User: The target is an SH3 domain-containing protein from the Leotiomyceta fungi, possibly just one domain of it. The binder is a nanobody.

Target: MATPGDILVVVHEFQARSPDELTLARGERIELIESDQEFGDGWYLGRNIETNDSGLFPEGTQQPPPPPSC

Starting nanobody: QVQLVESGGGSVQAGGSLRLSCAASGNLFSFHRMGWFRQGPGKEREGVASIEVIDGGTYYTDSVKGRFTISQDNAKNTIYLQMNSLKPEDTAMYFCAGRRLVRDPNGKLVLKVYWGRGTQVTVSS

Here is the predicted structure of the unmutated complex.
Amino acid sequence: MATPGDILVVVHEFQARSPDELTLARGERIELIESDQEFGDGWYLGRNIETNDSGLFPEGTQQPPPPPSC
Amino acid sequence: QVQLVESGGGSVQAGGSLRLSCAASGNLFSFHRMGWFRQGPGKEREGVASIEVIDGGTYYTDSVKGRFTISQDNAKNTIYLQMNSLKPEDTAMYFCAGRRLVRDPNGKLVLKVYWGRGTQVTVSS
Repeated sequence: MATPGDILVVVHEFQARSPDELTLARGERIELIESDQEFGDGWYLGRNIETNDSGLFPEGTQQPPPPPSC
Repeated sequence: QVQLVESGGGSVQAGGSLRLSCAASGNLFSFHRMGWFRQGPGKEREGVASIEVIDGGTYYTDSVKGRFTISQDNAKNTIYLQMNSLKPEDTAMYFCAGRRLVRDPNGKLVLKVYWGRGTQVTVSS
């Protein structure tokens, strides 16, 4: 499970349907801001590092960060 | 300023039906997702059904699939839960909830969930 502050890499594109959602292009990096614990519906709040836009994006569009070196 | 007001709860015999309503004080499209939760006697609150406001996509917990239907009426800024074939185990306080993406005073985006007061549903055998 990704945690706030993680950097994720987009592996499946997503087109925002509203101003609240974050458009994702394959290969972009997303900083995870928070996950929704109440609804458990697989939506996250994040920031696209390449564009500096923030918004909601669905789980399954990104990969977890690599393990720490050491 | 955001208010969610539930109505339609009550007592019914097993096999009966009820329709819950949740009226929002503002535009439904200010929420990304709305839904219903319930808390039965001695149990933790659990999700029952939810709807993505923009496209109408629905989710149901397994125990209510085929019996409950969530819907929205955008003109009335209201969501509904149609509960059919009710069972005693459906007895619970039912809460409406809505999730919004909001900016805090520093301009930072955060998720915020708004809750109604709840409406009691009691199903007798």

Where is the site?

Model: It is a largely acidic surface, where the target's Phe39, Trp43, Leu45 and Leu56 lie among Asp20, Glu21, Glu34, Asp36, Glu38 and Asp41, with Arg17 adding a positive charge. Numbering is sequential along each chain, not an antibody scheme. All structures and binding outcomes here are computed, not measured. Each design is compared with the baseline, the best one so far.

User: What does R99K do? The binder's CDR3 Arg99 touches target Phe39 and forms salt bridges with Asp36 and Asp41.

Model: It is predicted to be neutral, so the baseline stays. Lysine keeps those contacts, suggesting either positive side chain serves in this setting.

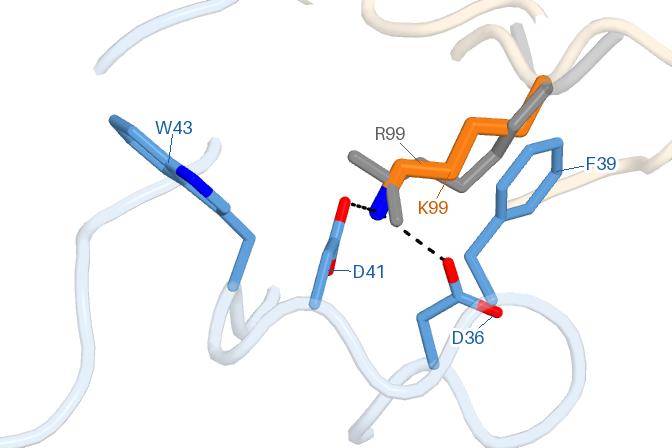
R99K near target Asp36, Phe39 and Asp41, with the old side chain gray, the new one orange and target residues blue. Throughout, dashed lines are the polar contacts of just the one model drawn; the text goes by what most predictions agree on, which may be fewer bonds.

User: And E52L+G98S? In CDR2, Glu52 pairs with target Arg17 and hydrogen-bonds to Trp43, while CDR3's Gly98 grazes Phe39.

Model: Computed binding is about level, and neither swap is kept. Leu52 loses the polar links but still rests against Trp43, so hydrophobic contact may compensate.

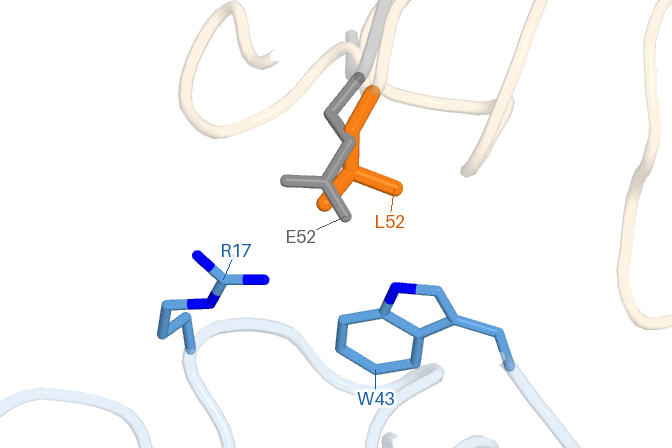
E52L beside target Arg17 and Trp43.

User: What about L111I? CDR3's Leu111 makes a backbone hydrogen bond to target Glu34 and lies against Leu45 and Leu56.

Model: This is a better predicted binder and becomes the baseline. Ile111 keeps those contacts and adds target Asp36, while the binder's Arg99 reaches Trp43 and its Glu52 loses hold there. Isoleucine's β-branching may suit an extended backbone alongside the target strand.

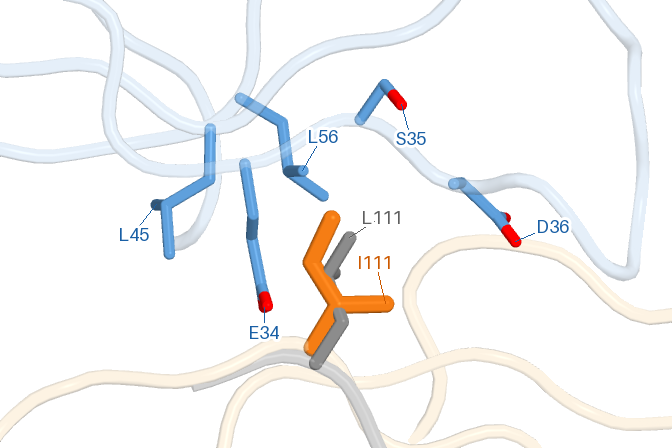
L111I with target Glu34, Asp36, Leu45 and Leu56.

User: How does E52Y fare? Glu52 now has only its salt bridge to target Arg17.

Model: Computed binding goes up, and Tyr52 is carried forward. It gives up the salt bridge but leans on Trp43 and hydrogen-bonds to it. A ring with a polar tip probably suits that tryptophan.

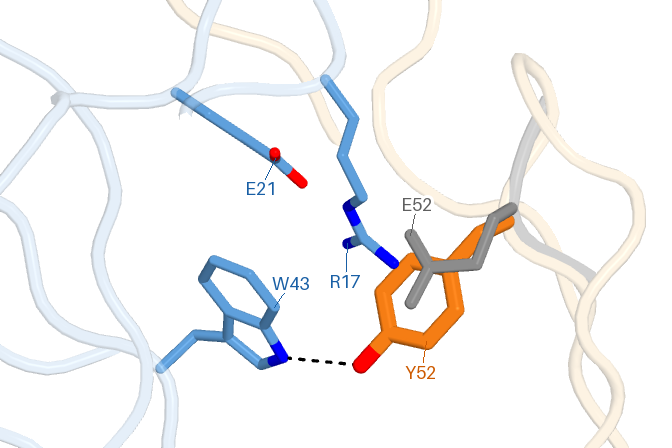
E52Y near target Arg17, Glu21 and Trp43.

User: Take L101I+I111P. CDR3's Leu101 touches target Asp20, Leu45, Gly55 and Leu56, and Ile111 bonds through its backbone to Glu34.

Model: The pair is computed to be strongly unfavorable and is dropped. No reliable bound arrangement emerges. Proline lacks a backbone NH and could disrupt pairing with the strand, though Ile101 may also contribute.

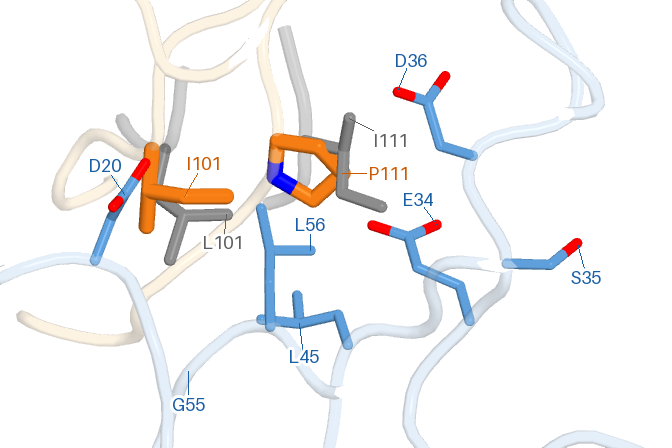
L101I+I111P with target Asp20, Glu34, Leu45 and Leu56.

User: What happens with I111L? Ile111 contacts target Glu34, Asp36, Leu45 and Leu56.

Model: This design is expected to be a weaker binder, so isoleucine stays. Leucine touches the same residues, but the binder's Tyr52 shifts its hydrogen bond from target Trp43 to Glu21, and Arg99 leaves Trp43. Side-chain shape here may influence how the other residues settle.

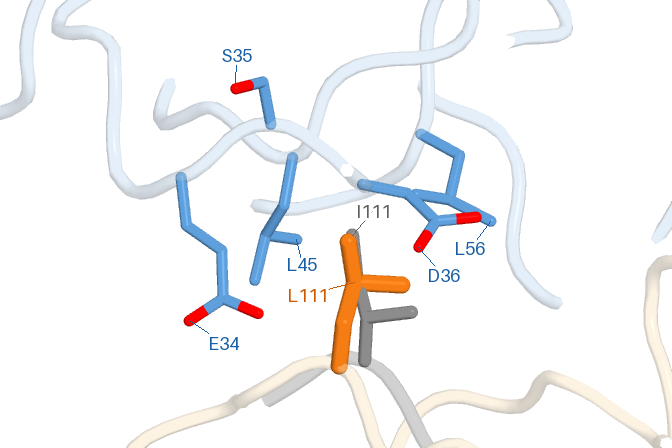
I111L alongside target Glu34, Asp36, Leu45 and Leu56.

User: And G35S+R99F? CDR1's Gly35 brushes target Phe39, while Arg99 bridges Asp36 and Asp41 and touches Phe39 and Trp43.

Model: Computed binding falls sharply, leaving the baseline unchanged. Phe99 only skims Phe39, and Ser35 has no lasting contact. Removing a positive charge between target aspartates is the likely cost, although the swaps aren't separated.

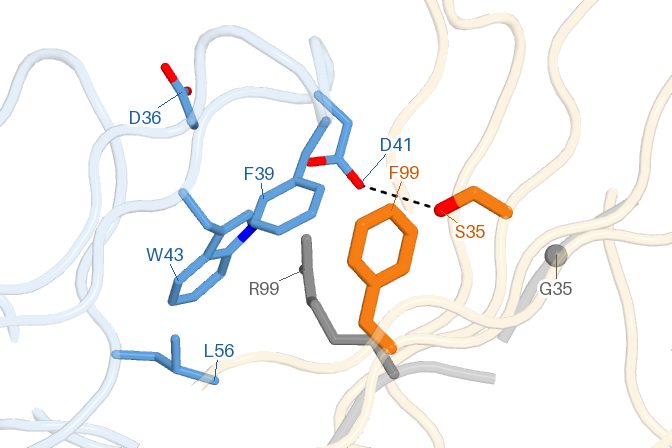
G35S+R99F near target Asp36, Phe39, Asp41 and Trp43.

User: What of S30V+Y52S+G98T? Tyr52 holds target Trp43, while CDR1's Ser30 and CDR3's Gly98 just graze Asp20 and Phe39, respectively.

Model: It is a far poorer predicted binder and is set aside. Val30 and Thr98 remain marginal, and Ser52 loses steady contact. Serine is probably too short to reach Trp43, though the other swaps could matter too.

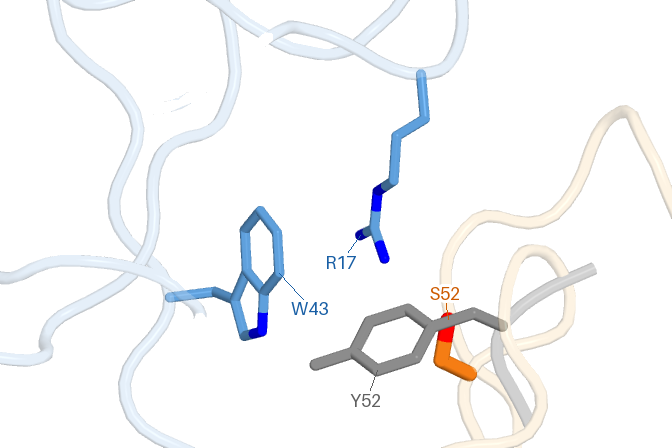
Y52S beside target Arg17 and Trp43.

User: Consider D55Y+L101W+V113F. CDR2's Asp55 pairs with target Arg17, Leu101 sits by Leu45 and Leu56, and CDR3's Val113 meets Glu38 and Phe39.

Model: The combination is predicted to be highly deleterious and isn't kept. The complex can't be placed with confidence, so contacts offer no explanation. Crowding by the large rings and the lost negative charge are both plausible.

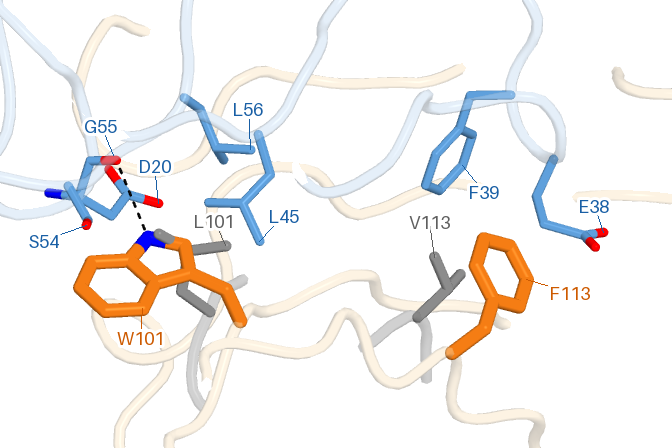
L101W+V113F with target Glu38, Phe39, Leu45 and Leu56.

User: How about R33K+V110R? CDR1's Arg33 touches target Phe39 and pairs with Asp41, and CDR3's Val110 lightly brushes Glu34 and Leu45.

Model: The result is expected to be a stronger binder, and both swaps join the baseline. Lys33 keeps the salt bridge and Phe39, while Arg110 stays peripheral. Contacts explain little here, though extra positive charge may suit the acidic surface.

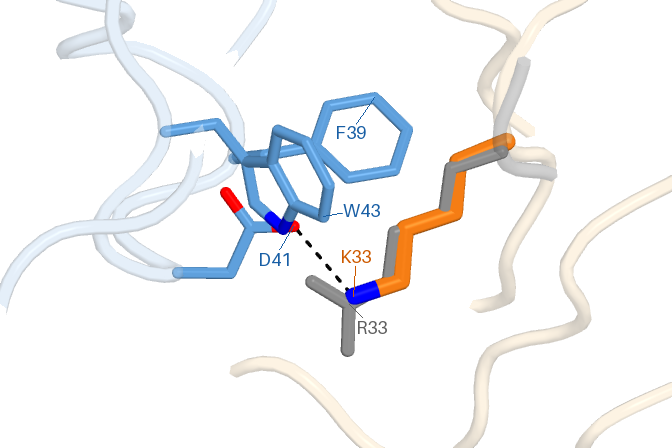
R33K near target Phe39, Asp41 and Trp43.

User: And H32F+I111M? CDR1's His32 hydrogen-bonds to target Glu21 and touches Asp20, Trp43 and Leu56. Ile111 lies along Glu34, Asp36, Leu45 and Leu56.

Model: Computed binding drops steeply, so the baseline holds. Phe32 retains only Leu56. Met111 keeps the backbone bond but trades Leu56 for target Ser35 and Tyr44. Losing histidine's polar ring or isoleucine's compact shape could be responsible.

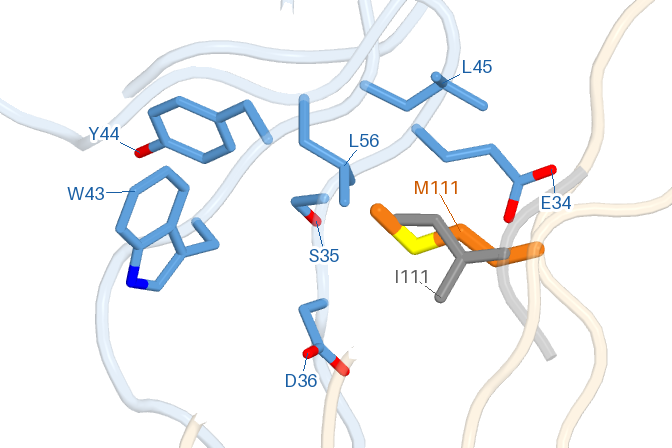
I111M with target Glu34, Ser35, Tyr44, Leu45 and Leu56.

User: What does I54H+G57E+K108Q do? CDR2's Ile54 touches target Ser18, while the binder's Gly57 and Lys108 have no consistent partner.

Model: The set is computed to be favorable and becomes the baseline. His54 stays on Ser18, Gln108 remains free, and Glu57 joins Asp55 in pairing with target Arg17. That added salt bridge is a plausible reason, but it isn't tested alone.

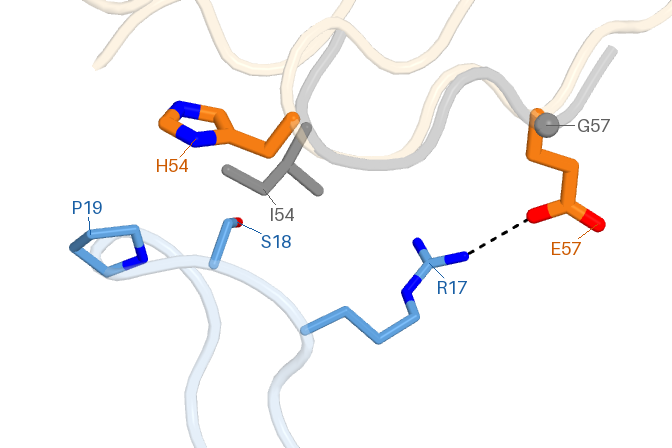
I54H+G57E near target Arg17, Ser18 and Pro19.

User: What about E57H+L101R+L109Q? Glu57 pairs with target Arg17, Leu101 contacts Asp20, Leu45 and Leu56, and CDR3's Leu109 skims Ile33, Glu34, Leu45 and Ser54.

Model: Computed binding goes down, and the swaps are discarded. Arg101 gains a salt bridge to Asp20 and hydrogen bonds to the backbone of target Pro19 and Ser54. However, His57 loses Arg17, and Gln109 stays marginal. The new bonds may not repay the lost pairing or the cost of placing a charge beside leucines.

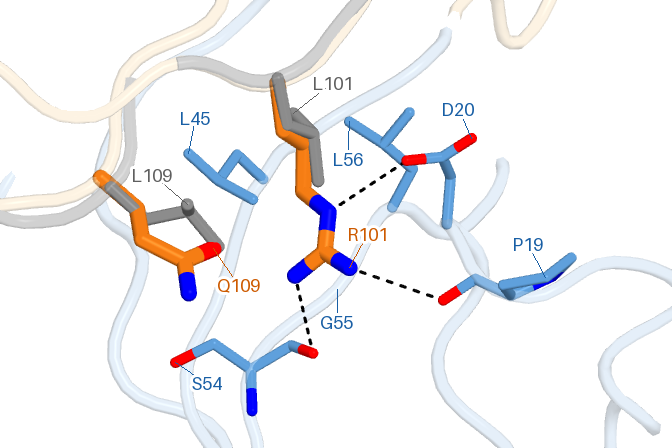
L101R+L109Q with target Pro19, Asp20, Leu45 and Ser54.

User: Take H54Y+R99K. His54 touches target Ser18, and Arg99 contacts Asp36, Phe39, Asp41 and Trp43.

Model: This is a much poorer predicted binder, so neither swap stays. Tyr54 spreads across target Arg17, Ser18 and Pro19. Lys99 keeps the salt bridges but misses Trp43, and the binder's Tyr52 loses its hydrogen bond there. R99K is predicted to be neutral in the starting design, where Arg99 doesn't reach Trp43, so arginine may matter more now. Tyr54 could also be the cause.

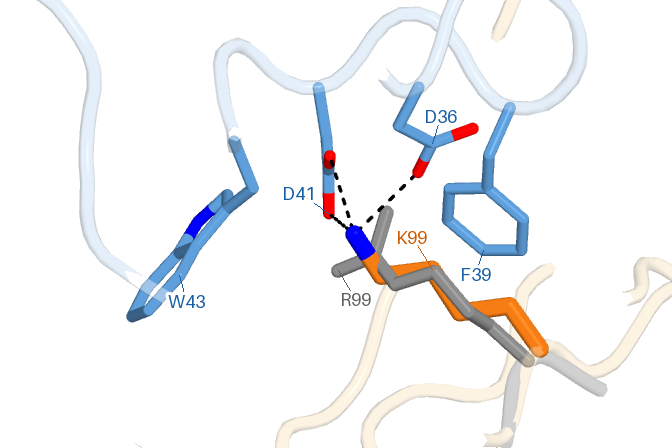
R99K among target Asp36, Phe39, Asp41 and Trp43.

User: And R99K+L109V? Arg99 has those same partners, and Leu109 only grazes the target around Leu45.

Model: The pair is predicted to be strongly deleterious, and the baseline stands. Val109 settles against Leu45, while Lys99 again misses Trp43. The recurrence suggests arginine's broad, flat tip is useful here, though lysine isn't isolated on this baseline.

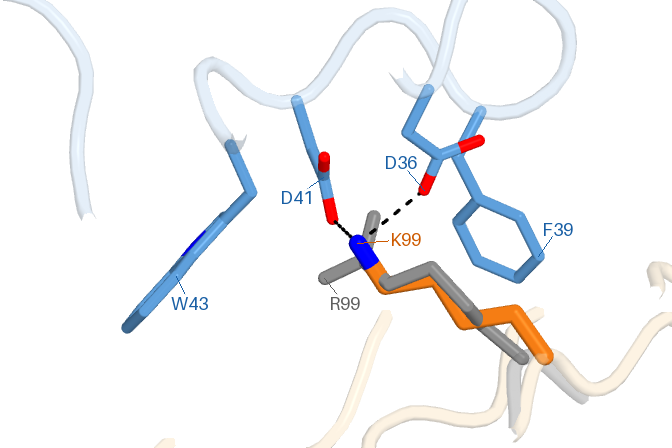
R99K beside target Asp36, Phe39, Asp41 and Trp43.

User: How does H54R+L109F+R110P fare? His54 meets target Ser18, while Leu109 and Arg110 brush Ile33, Glu34 and Leu45.

Model: It is expected to be a far weaker binder and isn't adopted. Arg54 touches target Ser18 and Pro19, Phe109 drifts out of contact, and Pro110 stays peripheral. These small changes don't explain much. Arg54 might repel target Arg17, or proline might distort the backbone next to the binder's Ile111.

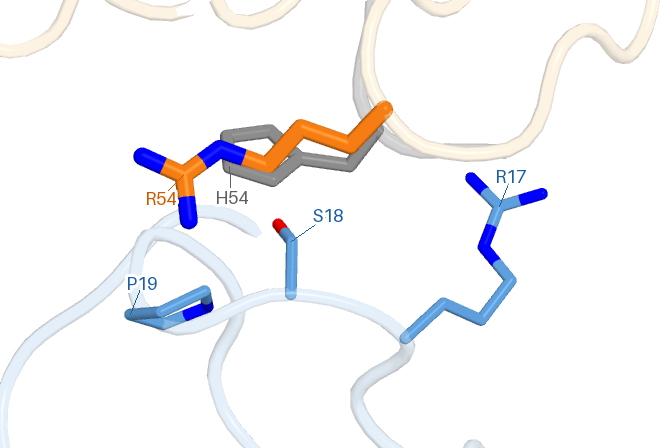
H54R near target Arg17, Ser18 and Pro19.

User: Which design is best overall?

Model: The one carrying R33K+E52Y+I54H+G57E+K108Q+V110R+L111I. It is a far better predicted binder than the start, with a confidently modelled interface.

Its sequence: QVQLVESGGGSVQAGGSLRLSCAASGNLFSFHKMGWFRQGPGKEREGVASIYVHDGETYYTDSVKGRFTISQDNAKNTIYLQMNSLKPEDTAMYFCAGRRLVRDPNGQLRIKVYWGRGTQVTVSS

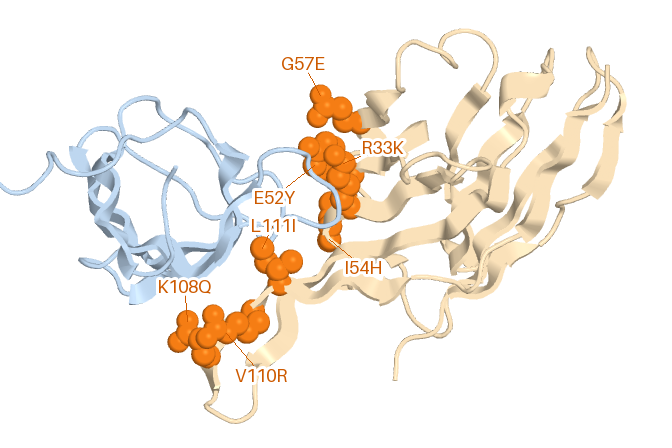
The whole final complex, with the target pale blue, the binder pale orange and side chains that differ from the start as orange spheres.

User: What does this target want from a binder?

Model: The predictions most directly favor isoleucine at binder position 111, against target Leu45 and Leu56 with a backbone bond to Glu34, and tyrosine at 52, against target Trp43.

They also favor matched charges, on evidence from combined swaps. The binder's Arg99 and Lys33 face the target's Asp36 and Asp41 patch, and its Asp55 and Glu57 face Arg17. Binder His32 supplies a polar ring for target Glu21, while Leu101 and Val113 offer modest hydrophobic side chains to Leu45 and Phe39, respectively.

The predictions argue against proline at 110 or 111, large rings at 101 and 113, a very short side chain at 52, and replacing Arg99 once it reaches target Trp43. Each of those warnings rests on designs with several swaps, so the individual cause remains uncertain.